Designing an antibody Fv against a Desmospora DUF3221 domain-containing protein

The site on this DUF3221 domain-containing protein from Desmospora mixes arginines with aspartates and glutamates across its strands and loops, with a few nonpolar side chains among them. A binder has to accommodate both kinds of charge and repay the cost of stripping water from them. The structures and binding changes described here are computed predictions, not experimental observations.

Target: MGRQWIVLCMSLLLLTGCIDQGVPAEKADVIGTVTEVQEQRFLLRAKEDVIRSGDVYAVAITDRTSVYLQKAGKATAAKIEDIQQDQQVSLWVDGRVRESDPPRVSAKVVLIQEEE

Starting Fv: VH: DVQLQESGPSLVKPSQTLSLTCSVTGDSITSNDWSWIRKFPGNRLEYMGFVFDERLKYYNPSLKSRISITRDTSKNQYYLDLNSVTTEDTATYYCANEPFDYWGQGTLVTVSA VL: DIVLTQSPATLSVTPGNSVSLSCRASQSIRDFLHWYQQKSHESPRLLIKYASTLHSGIPSRFSGSGSGTDFTLSINSVETEDFGMYFCQQSYDSPTTFGGGTKLEIK

In silico complex, binder last:
């Protein structure tokens, strides 16, 4: 599934150096800790937050969500099921914050930071 | 197969509370956001709100705090309460998940003296 | 609230011909526009999500296009089962809103 894209991404990294295997080059919209995992959603307590809607987000997993695992400075494709409570993640949102309590966002990319 | 089924009264008097139940089968109610949408005479659809749990919900401001959406995980049901109804609340009420790929069959509620 | 304006209100078509239905948003909603079909005495059925993605189980004669404020649902070679109401819905901002609908009827 990701092997042919991994090869293409490696070639592009030699030319651009910005995007690693589908992880966006720009800074994440939210960095924080997963506090609860639900079927198609997780709750995220923000540590760093450029969208400024609050300190907790309900993050929806959608058809357009991609998940990656960062291990030893390298990002590899991961599954939605790999998102677990207490992980630190970087989130790039799809669209804008939707009003609810807590605020809702949709995930475009979730990058899971591996524990040491 | 997820299925949703609305139930409740078909006739409610003005100033009363409209109370509806959505029964969910084929999936746990904990797996989705569950919403209420109504269709007025003349085919206008209005999103009313959703519930996931006590701390994750949204109500359309157009309903001016008349609305409450709650759930009961032990019965796999969620509920609509709409207070102080008027004849303008006459509509077909649908339960649905978000992002609205499963809908109930709808129940017509008429508000009339 | 974001207003979605659908046109025409009614569209008469002979089965076998192709049609296009319009949805215009009062502000940019990027591609956060979805299309539904509702036949008489039935609940709405999701057809297209995110402007152009065909929902699972929907026939390929349905397609969607557009972004920003102007969106189109196309039905290639309309079948008798396609007559009914069509609604657009935006998920860009709260509250989510629906268009007023286009009635597709037999000519």
């Amino acid at each position: 599934m990701g092997r042919q894209w991994i090869v293409l991404c490696m070639s592009l990294l030699l030319l651009t150096g910005c995007i690693d295997q589908g992880v966006p080059a720009e800074k994440a919209d939210v960095i924080g800790t997963v506090t609860e995992v639900q079927e198609q959603r997780f709750l995220l307590r923000a540590k760093e937050d450029v969208i400024r809607s609050g300190d907790v987000y309900a993050v929806a997993i959608t058809d357009r969500t991609s998940v990656y695992l960062q291990k030893a400075g390298k990002a590899t494709a991961a599954k939605i099921e790999d998102i677990q409570q207490d992980q630190q993640v970087s989130l790039w949102v799809d669209g804008r914050v939707r009003e609810s309590d807590p605020p809702r966002v949709s995930a475009k990319v979730v990058l899971i930071q591996e524990e040491e | 197969d997820v299925q949703l089924q609305e139930s409740g009264p078909s006739l409610v008097k003005p100033s009363q509370t409209l109370s509806l139940t959505c029964s969910v089968t084929g999936d746990s109610i904990t797996s989705n956001d569950w919403s209420w949408i109504r269709k007025f005479p003349g085919n206008r659809l209005e999103y009313m709100g959703f519930v996931f749990d006590e701390r994750l919900k949204y109500y359309n401001p157009s309903l001016k705090s008349r609305i409450s959406i709650t759930r009961d995980t032990s019965k796999n049901q969620y509920y609509l309460d709409l207070n102080s109804v008027t004849t303008e609340d006459t509509a077909t009420y649908y339960c649905a998940n978000e992002p609205f790929d499963y809908w109930g069959q709808g129940t017509l509620v008429t508000v009339s003296a | 609230d974001i207003v979605l304006t659908q046109s025409p209100a009614t569209l008469s078509v002979t089965p076998g011909n192709s049609v296009s239905l319009s949805c215009r948003a009062s502000q940019s909603i990027r591609d956060f526009l979805h299309w539904y079909q509702q036949k008489s005495h039935e609940s709405p059925r999701l057809l297209i999500k995110y402007a152009s993605t065909l929902h699972s189980g929907i026939p390929s004669r349905f397609s969607g296009s557009g972004s920003g404020t102007d969106f189109t649902l196309s039905i290639n070679s309309v079948e008798t089962e396609d007559f009914g109401m069509y609604f657009c819905q935006q998920s860009y901002d709260s509250p989510t809103t629906f268009g007023g609908g286009t009635k597709l009827e037999i000519k």

Numbering runs sequentially along each chain. Antibody residues are marked VH or VL, and unmarked numbered residues belong to the target.

1. Problem: The variant has glutamine in place of VH Lys57, asparagine in place of VL Phe32 and aspartate in place of VL Lys49. The originals, respectively, hydrogen-bond backbone to backbone with Asp101, rest on Asp94 and Gly95, and salt-bridge Asp63. Does this undermine the starting design? Solution: Yes, severely, in the prediction. No reliable pose emerges, but lost aromatic packing and an acid facing Asp63 are plausible causes. The starting design stays.

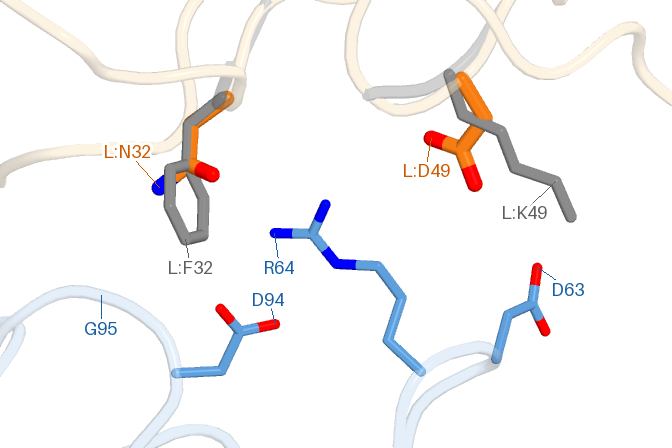
VL Asn32 and VL Asp49 are overlaid on the earlier pose near Asp63, Asp94 and Gly95, with old side chains gray, new ones orange and target residues blue. The close-ups each come from a single predicted structure, whose polar contacts are dashed; the discussion ignores those that don't recur across predictions.

2. Problem: VH Thr30 has no lasting contact, while VH Phe52 lies against Gln38 and Arg41. Would alanine in place of the threonine and tryptophan in place of the phenylalanine make the binder better? Solution: Probably, yes, and both are carried forward. The alanine grazes Gln38, and the tryptophan keeps the old contacts and adds Leu43. Its larger ring may outweigh contacts lost elsewhere with Ser100 and Asp101, though neither mutation is tested alone.

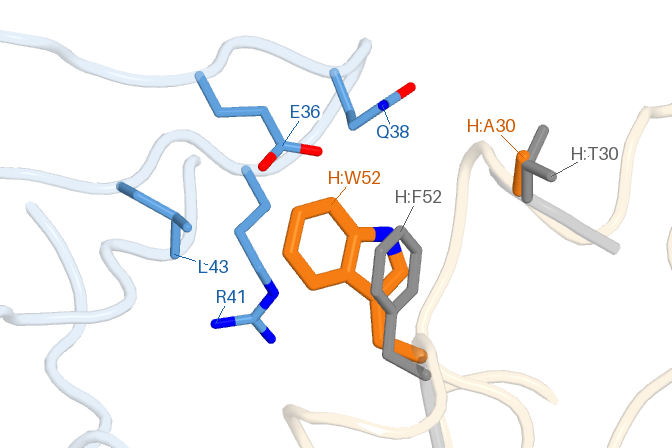
VH Trp52 and VH Ala30 are shown with Gln38, Arg41 and Leu43.

3. Problem: VH Ser31 touches Glu39, VH Arg55 salt-bridges Glu36, and VH Tyr58 covers Glu99 and Ser100. With threonine in place of the serine and tryptophan in place of each of the others, which binds more strongly, the variant or the best design so far? Solution: The best design so far is predicted to, and stays. VH Thr31 and VH Trp58 keep their partners, the latter adding a hydrogen bond to the Glu99 backbone. VH Trp55 meets Leu43 and Pro102, which may not repay the lost salt bridge.

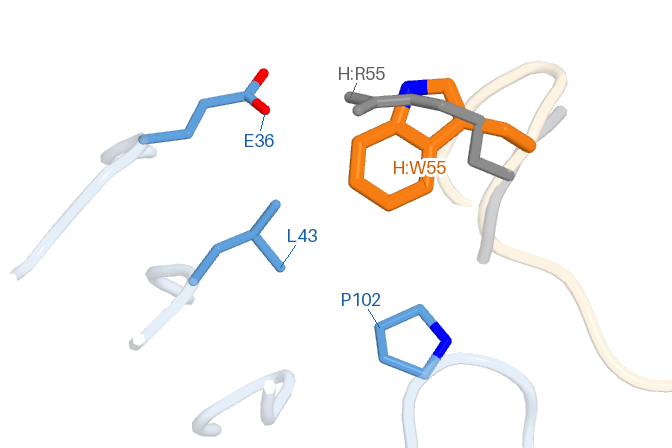
VH Trp55 is shown with Glu36, Leu43 and Pro102.

4. Problem: Take proline in place of VH Glu54, which has no stable partner, and glutamate in place of VH Leu56, which contacts Arg41, Ala58 and Pro102. Does this undermine the best design so far? Solution: Yes, predicted binding weakens, and the variant is dropped. The new glutamate salt-bridges Arg41 and Arg104 and hydrogen-bonds to Ser100. These favorable-looking contacts do not explain the loss.

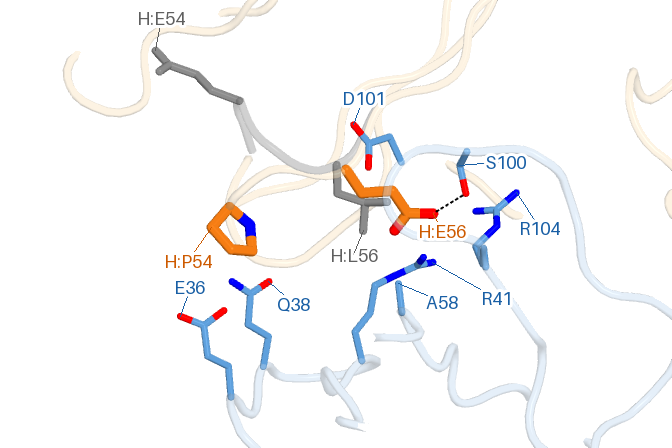
VH Glu56 and VH Pro54 are shown with Arg41, Ser100 and Arg104.

5. Problem: VH Trp52 covers Gln38, Arg41 and Leu43; VH Leu56 meets Arg41, Ala58 and Pro102; VL Phe32 rests on Asp94 and Gly95. Would phenylalanine in place of both VH residues and asparagine in place of VL Phe32 improve the binder? Solution: Probably not; it looks far worse and is discarded. Its pose is uncertain, as in variant 1, which casts suspicion on the shared VL Asn32 without isolating it.

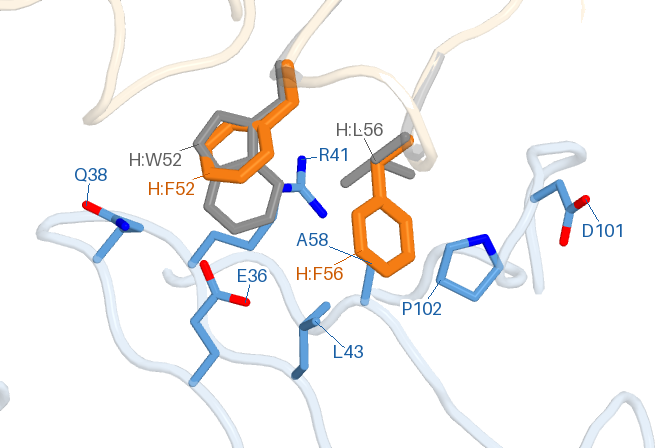
VH Phe56 and VH Phe52 are overlaid on the earlier pose near Arg41, Leu43 and Pro102.

6. Problem: Take asparagine in place of VH Phe50, which lies against Arg104, and aspartate in place of VH Trp52, which covers Gln38, Arg41 and Leu43. How does this rank against the best design so far? Solution: The existing design is predicted to bind far more strongly and stays. The variant cannot be placed reliably. Small polar groups probably cannot replace the broad surfaces that rings offer to arginines.

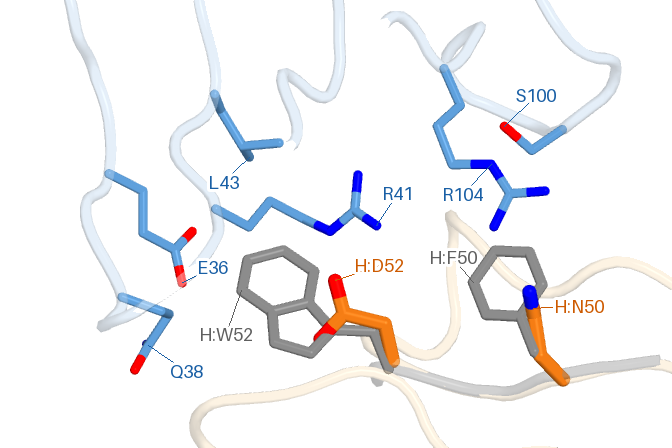
VH Asp52 and VH Asn50 are overlaid on the earlier pose near Arg41, Leu43 and Arg104.

7. Problem: VH Asp33 salt-bridges Arg41, and VH Arg55 salt-bridges Glu36. Do glutamate in place of the aspartate and isoleucine in place of the arginine undermine the design? Solution: No, the variant is predicted to keep pace, though it is not adopted. The glutamate preserves the Arg41 bridge, and the isoleucine's contact with Leu43 may offset the loss of Glu36.

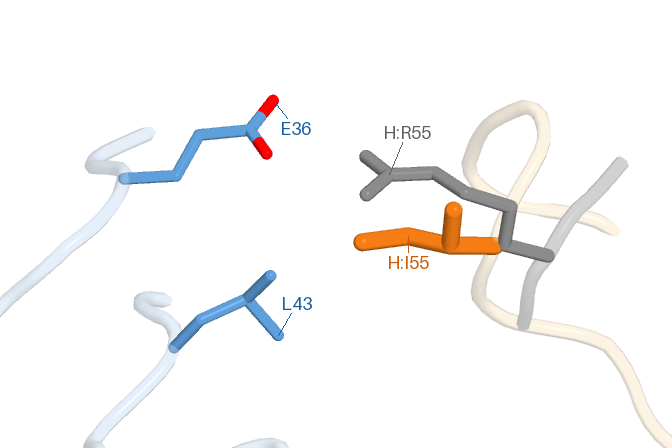
VH Ile55 is shown with Glu36 and Leu43.

8. Problem: VL Arg30 brushes Asp94 and Gly95, and VL Ser91 just reaches Arg98. Would glutamate in place of VL Arg30 and aspartate in place of VL Ser91 make the binder better? Solution: Probably, yes, and both are kept. The acids only graze Gly95 and Arg98, respectively, so direct contacts explain little. A more negative VL may suit this arginine-rich site.

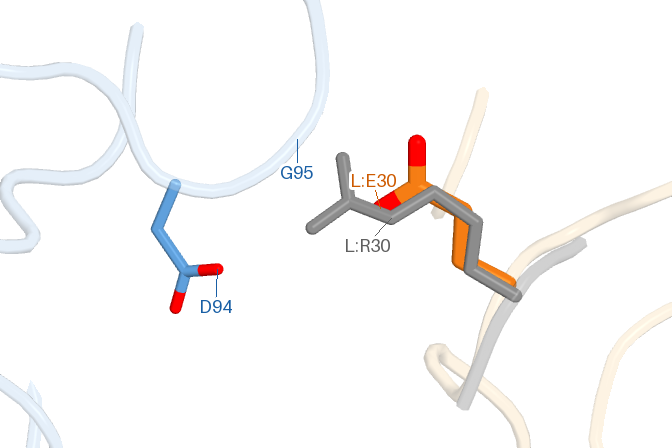
VL Glu30 is shown with Asp94 and Gly95.

9. Problem: Take histidine in place of both VH Phe50 and VL Thr53, and isoleucine in place of VL Thr96. The phenylalanine leans on Arg104, and neither threonine has a persistent contact. Which binds more strongly, this or the best design so far? Solution: The best design so far, by prediction, so it stays. VL Ile96 meets Arg98, VL His53 remains free, and VH His50 only skims Arg98 and Arg104. Looser packing there may outweigh salt bridges gained elsewhere.

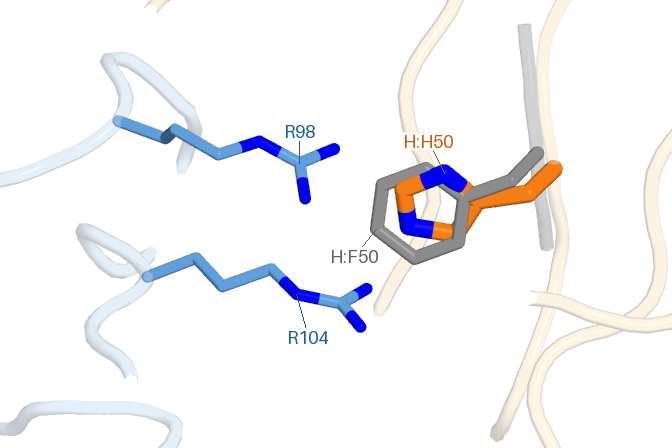
VH His50 is shown with Arg98 and Arg104.

10. Problem: VL Tyr50 lies against Arg64, and VL Asp91 grazes Arg98. Do lysine in place of the tyrosine and glutamate in place of the aspartate undermine the design? Solution: Yes, modelled binding falls, and neither is kept. The glutamate still only grazes Arg98. The lysine keeps contact with Arg64 but brings a positive charge beside it, making repulsion a likely contributor.

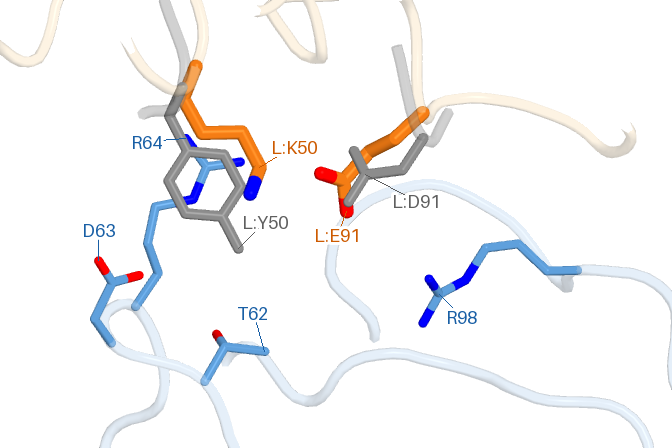
VL Lys50 and VL Glu91 are shown with Arg64 and Arg98.

11. Problem: VH Phe50 contacts Arg104, VH Leu56 contacts Ala58 and Pro102, and VL Thr53 has no regular partner. Would histidine in place of VH Phe50 and VL Thr53, with glutamate in place of VH Leu56, improve the binder? Solution: Probably not; it looks worse and is set aside. VH His50 hydrogen-bonds to Arg104, VH Glu56 salt-bridges Arg41, and VL His53 stays free. VL Ser94 loses a hydrogen bond to Arg104, but the contacts offer no clear cause.

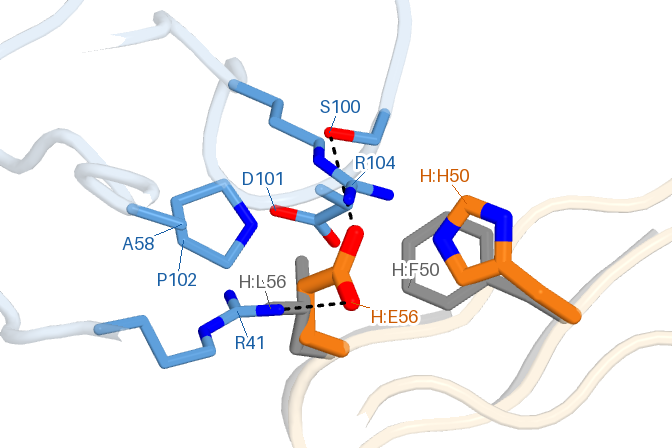
VH Glu56 and VH His50 are shown with Arg41, Pro102 and Arg104.

12. Problem: Take isoleucine in place of VL Glu30, which brushes Gly95, and tyrosine in place of VL Phe32, which covers Asp94 and Gly95. How does this rank against the best design so far? Solution: The existing design has the stronger predicted binding and stays. The tyrosine keeps the packing and adds hydrogen bonds to Asp94 and the Gly95 backbone, while the isoleucine finds no partner. Losing negative charge, or desolvating the hydroxyl, may cost more than those bonds return.

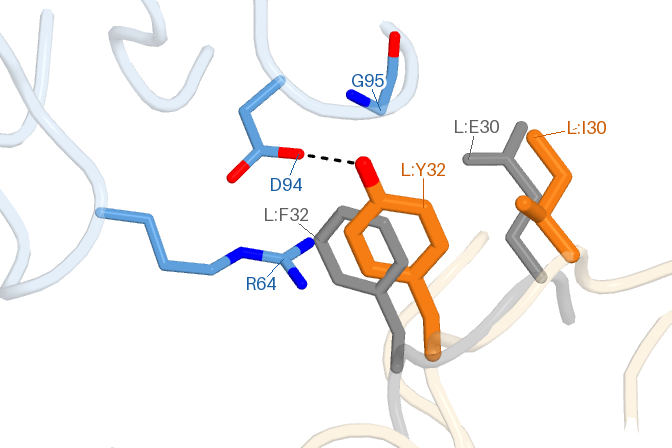
VL Tyr32 and VL Ile30 are shown with Asp94 and Gly95.

13. Problem: VH Lys57 lightly touches Ser100 and Asp101, and VH Tyr58 covers Glu99 and Ser100. Do serine in place of VH Lys57 and lysine in place of VH Tyr58 undermine the design? Solution: Yes, predicted binding drops sharply, and both are rejected. The serine grazes Asp101, and the new lysine keeps the tyrosine's partners. A flexible chain may support this loop less well than a ring, and contacts with Ala58 and Arg104 also slip elsewhere.

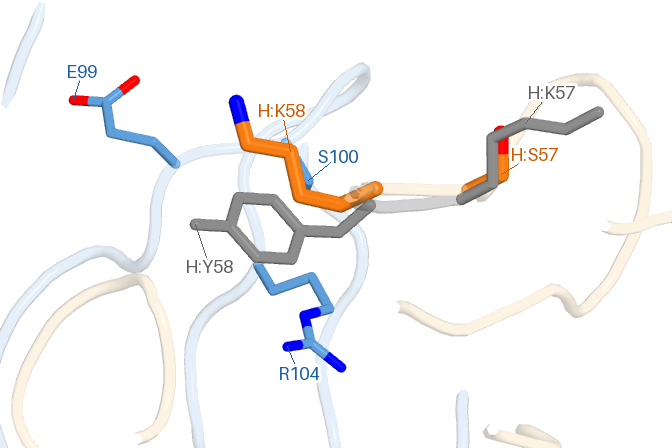
VH Lys58 and VH Ser57 are shown with Glu99 and Ser100.

14. Problem: Take histidine in place of VH Phe50, proline in place of VH Glu54 and glutamate in place of VH Leu56. The phenylalanine meets Arg104, the leucine meets Ala58 and Pro102, and VH Glu54 is unengaged. Would this make the binder better? Solution: Probably, yes, and all three are kept. VH His50 presses against Arg104 and hydrogen-bonds to it. VH Glu56 salt-bridges the same arginine, hydrogen-bonds to Ser100 and fits against Ala58, Asp101 and Pro102. The proline has no lasting contact but may shape the loop. Variants 4 and 11 each hold only part of this set, suggesting cooperation, although their VL sequences also differ.

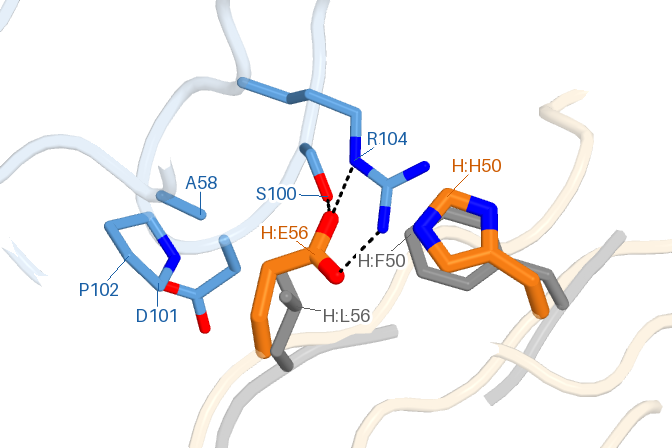
VH Glu56 and VH His50 are shown with Ser100, Pro102 and Arg104.

15. Problem: VH Trp52 now spans Gln38, Arg41, Phe42 and Leu43, the VH Lys57 backbone hydrogen-bonds to Ser100 and Asp101, and VL Asp93 salt-bridges Arg96. With leucine, arginine and glycine in their respective places, which binds more strongly, the variant or the best design so far? Solution: The best design so far, by a wide predicted margin, so it stays. The leucine retains only Arg41, and the other two merely brush their former partners. Lost packing and lost polar bonds probably add up.

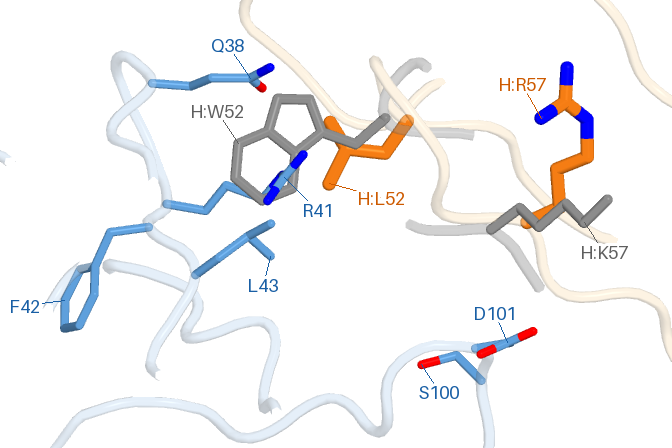
VH Leu52 and VH Arg57 are shown with Arg41, Leu43, Ser100 and Asp101.

16. Problem: VH His50 and VH Glu56 hold Arg104, the glutamate also bonding to Ser100, while VH Trp52 covers the patch around Arg41. Does phenylalanine in place of the first two, with leucine in place of the tryptophan, undermine the design? Solution: Yes, greatly, in the model, and nothing is kept. VH Phe50 meets Ser100 and Arg104, and VH Phe56 meets Leu43 and Pro102, but the polar bonds are gone. The leucine again reaches only Arg41. Both losses probably matter.

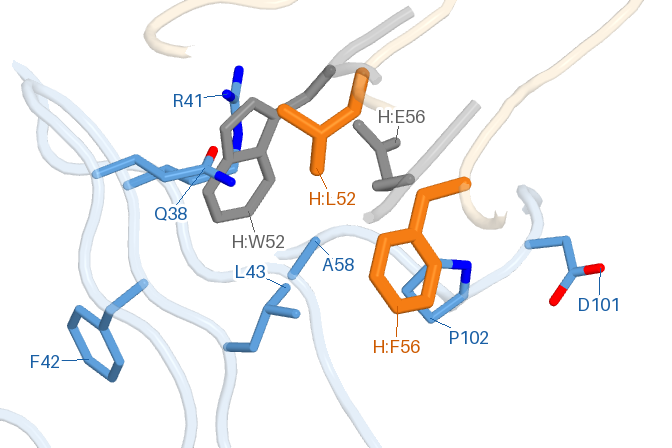
VH Phe56 and VH Leu52 are shown with Arg41, Leu43 and Pro102.

17. Problem: VH Ala30 grazes Gln38, and VH Asp33 salt-bridges Arg41 and Arg104. Would leucine in place of the alanine and tryptophan in place of the aspartate improve the binder? Solution: Probably not; it looks unchanged and is not adopted. The leucine stays peripheral, while the tryptophan lies against Arg41, Ala58, Ala60 and Arg104. That packing, with a new salt bridge from VL Asp91 to Arg98, may compensate for the missing acid.

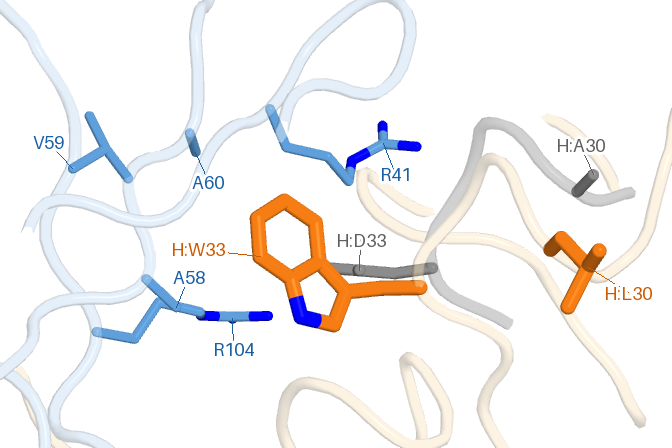
VH Trp33 and VH Leu30 are shown with Arg41, Ala58, Ala60 and Arg104.

18. Problem: Take tryptophan in place of VH Glu98, which salt-bridges Arg104, and tyrosine in place of VL Asp93, which salt-bridges Arg96. Which binds more strongly, this or the best design so far? Solution: Neither; they are predicted to be about equivalent, so the design stays. The tryptophan meets Arg41, Ala60 and Thr62, and the tyrosine rests on Arg96. Aromatic packing again seems to stand in for charge pairing.

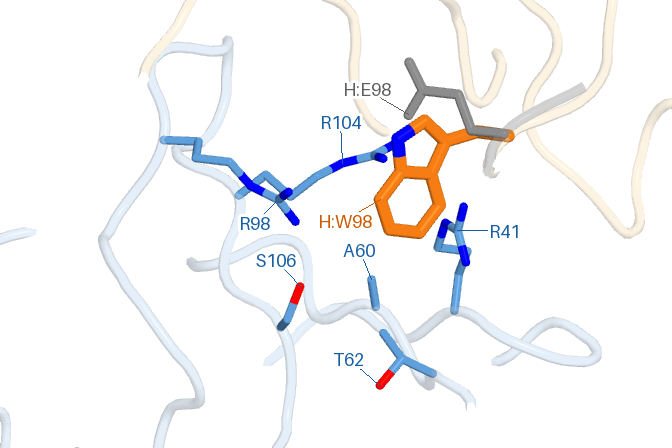
VH Trp98 is shown with Arg41, Ala60, Thr62 and Arg104.

The best design overall is variant 14, which has a confidently modelled interface and is predicted to bind far better than the start. It carries VH Ala30 and VH Trp52 from variant 2, VL Glu30 and VL Asp91 from variant 8, and its own VH His50, VH Pro54 and VH Glu56.

Final Fv: VH: DVQLQESGPSLVKPSQTLSLTCSVTGDSIASNDWSWIRKFPGNRLEYMGHVWDPREKYYNPSLKSRISITRDTSKNQYYLDLNSVTTEDTATYYCANEPFDYWGQGTLVTVSA VL: DIVLTQSPATLSVTPGNSVSLSCRASQSIEDFLHWYQQKSHESPRLLIKYASTLHSGIPSRFSGSGSGTDFTLSINSVETEDFGMYFCQQDYDSPTTFGGGTKLEIK

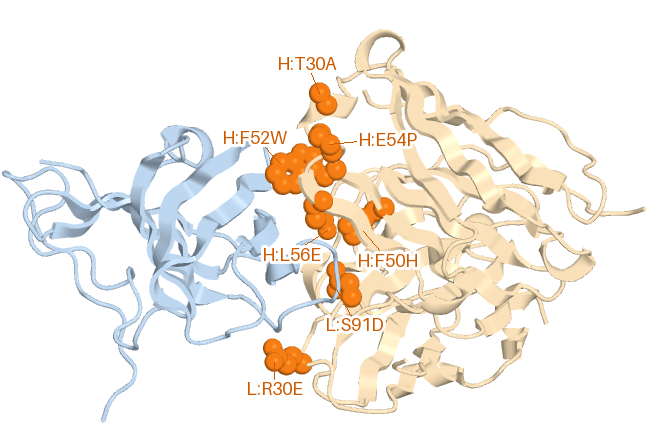
The final complex is shown with the target pale blue, the binder pale orange and the side chains that differ from the start as orange spheres.

The predictions favor aromatic surfaces combined with acids near the target's arginines. In VH, that means VH Trp52 over Gln38, Arg41, Phe42 and Leu43, VH Tyr58 on Glu99 and Ser100, and VH His50 and VH Glu56 converging on Arg104, introduced together with VH Pro54. In VL, they favor keeping VL Phe32 on Asp94 and Gly95, VL Tyr50 on Arg64 and VL Lys49 opposite Asp63, and adding VL Glu30 and VL Asp91 as a pair. VH Asp33, VH Glu98 and VL Asp93 all pair with arginines, though large aromatics appear to serve about as well in the combinations tried.

The predictions disfavor variants that shrink VH Trp52, remove the rings of VL Phe32 or VH Tyr58, or put a positive charge beside Arg64. These lessons come from grouped mutations, and an added hydrogen bond or salt bridge does not by itself ensure stronger predicted binding.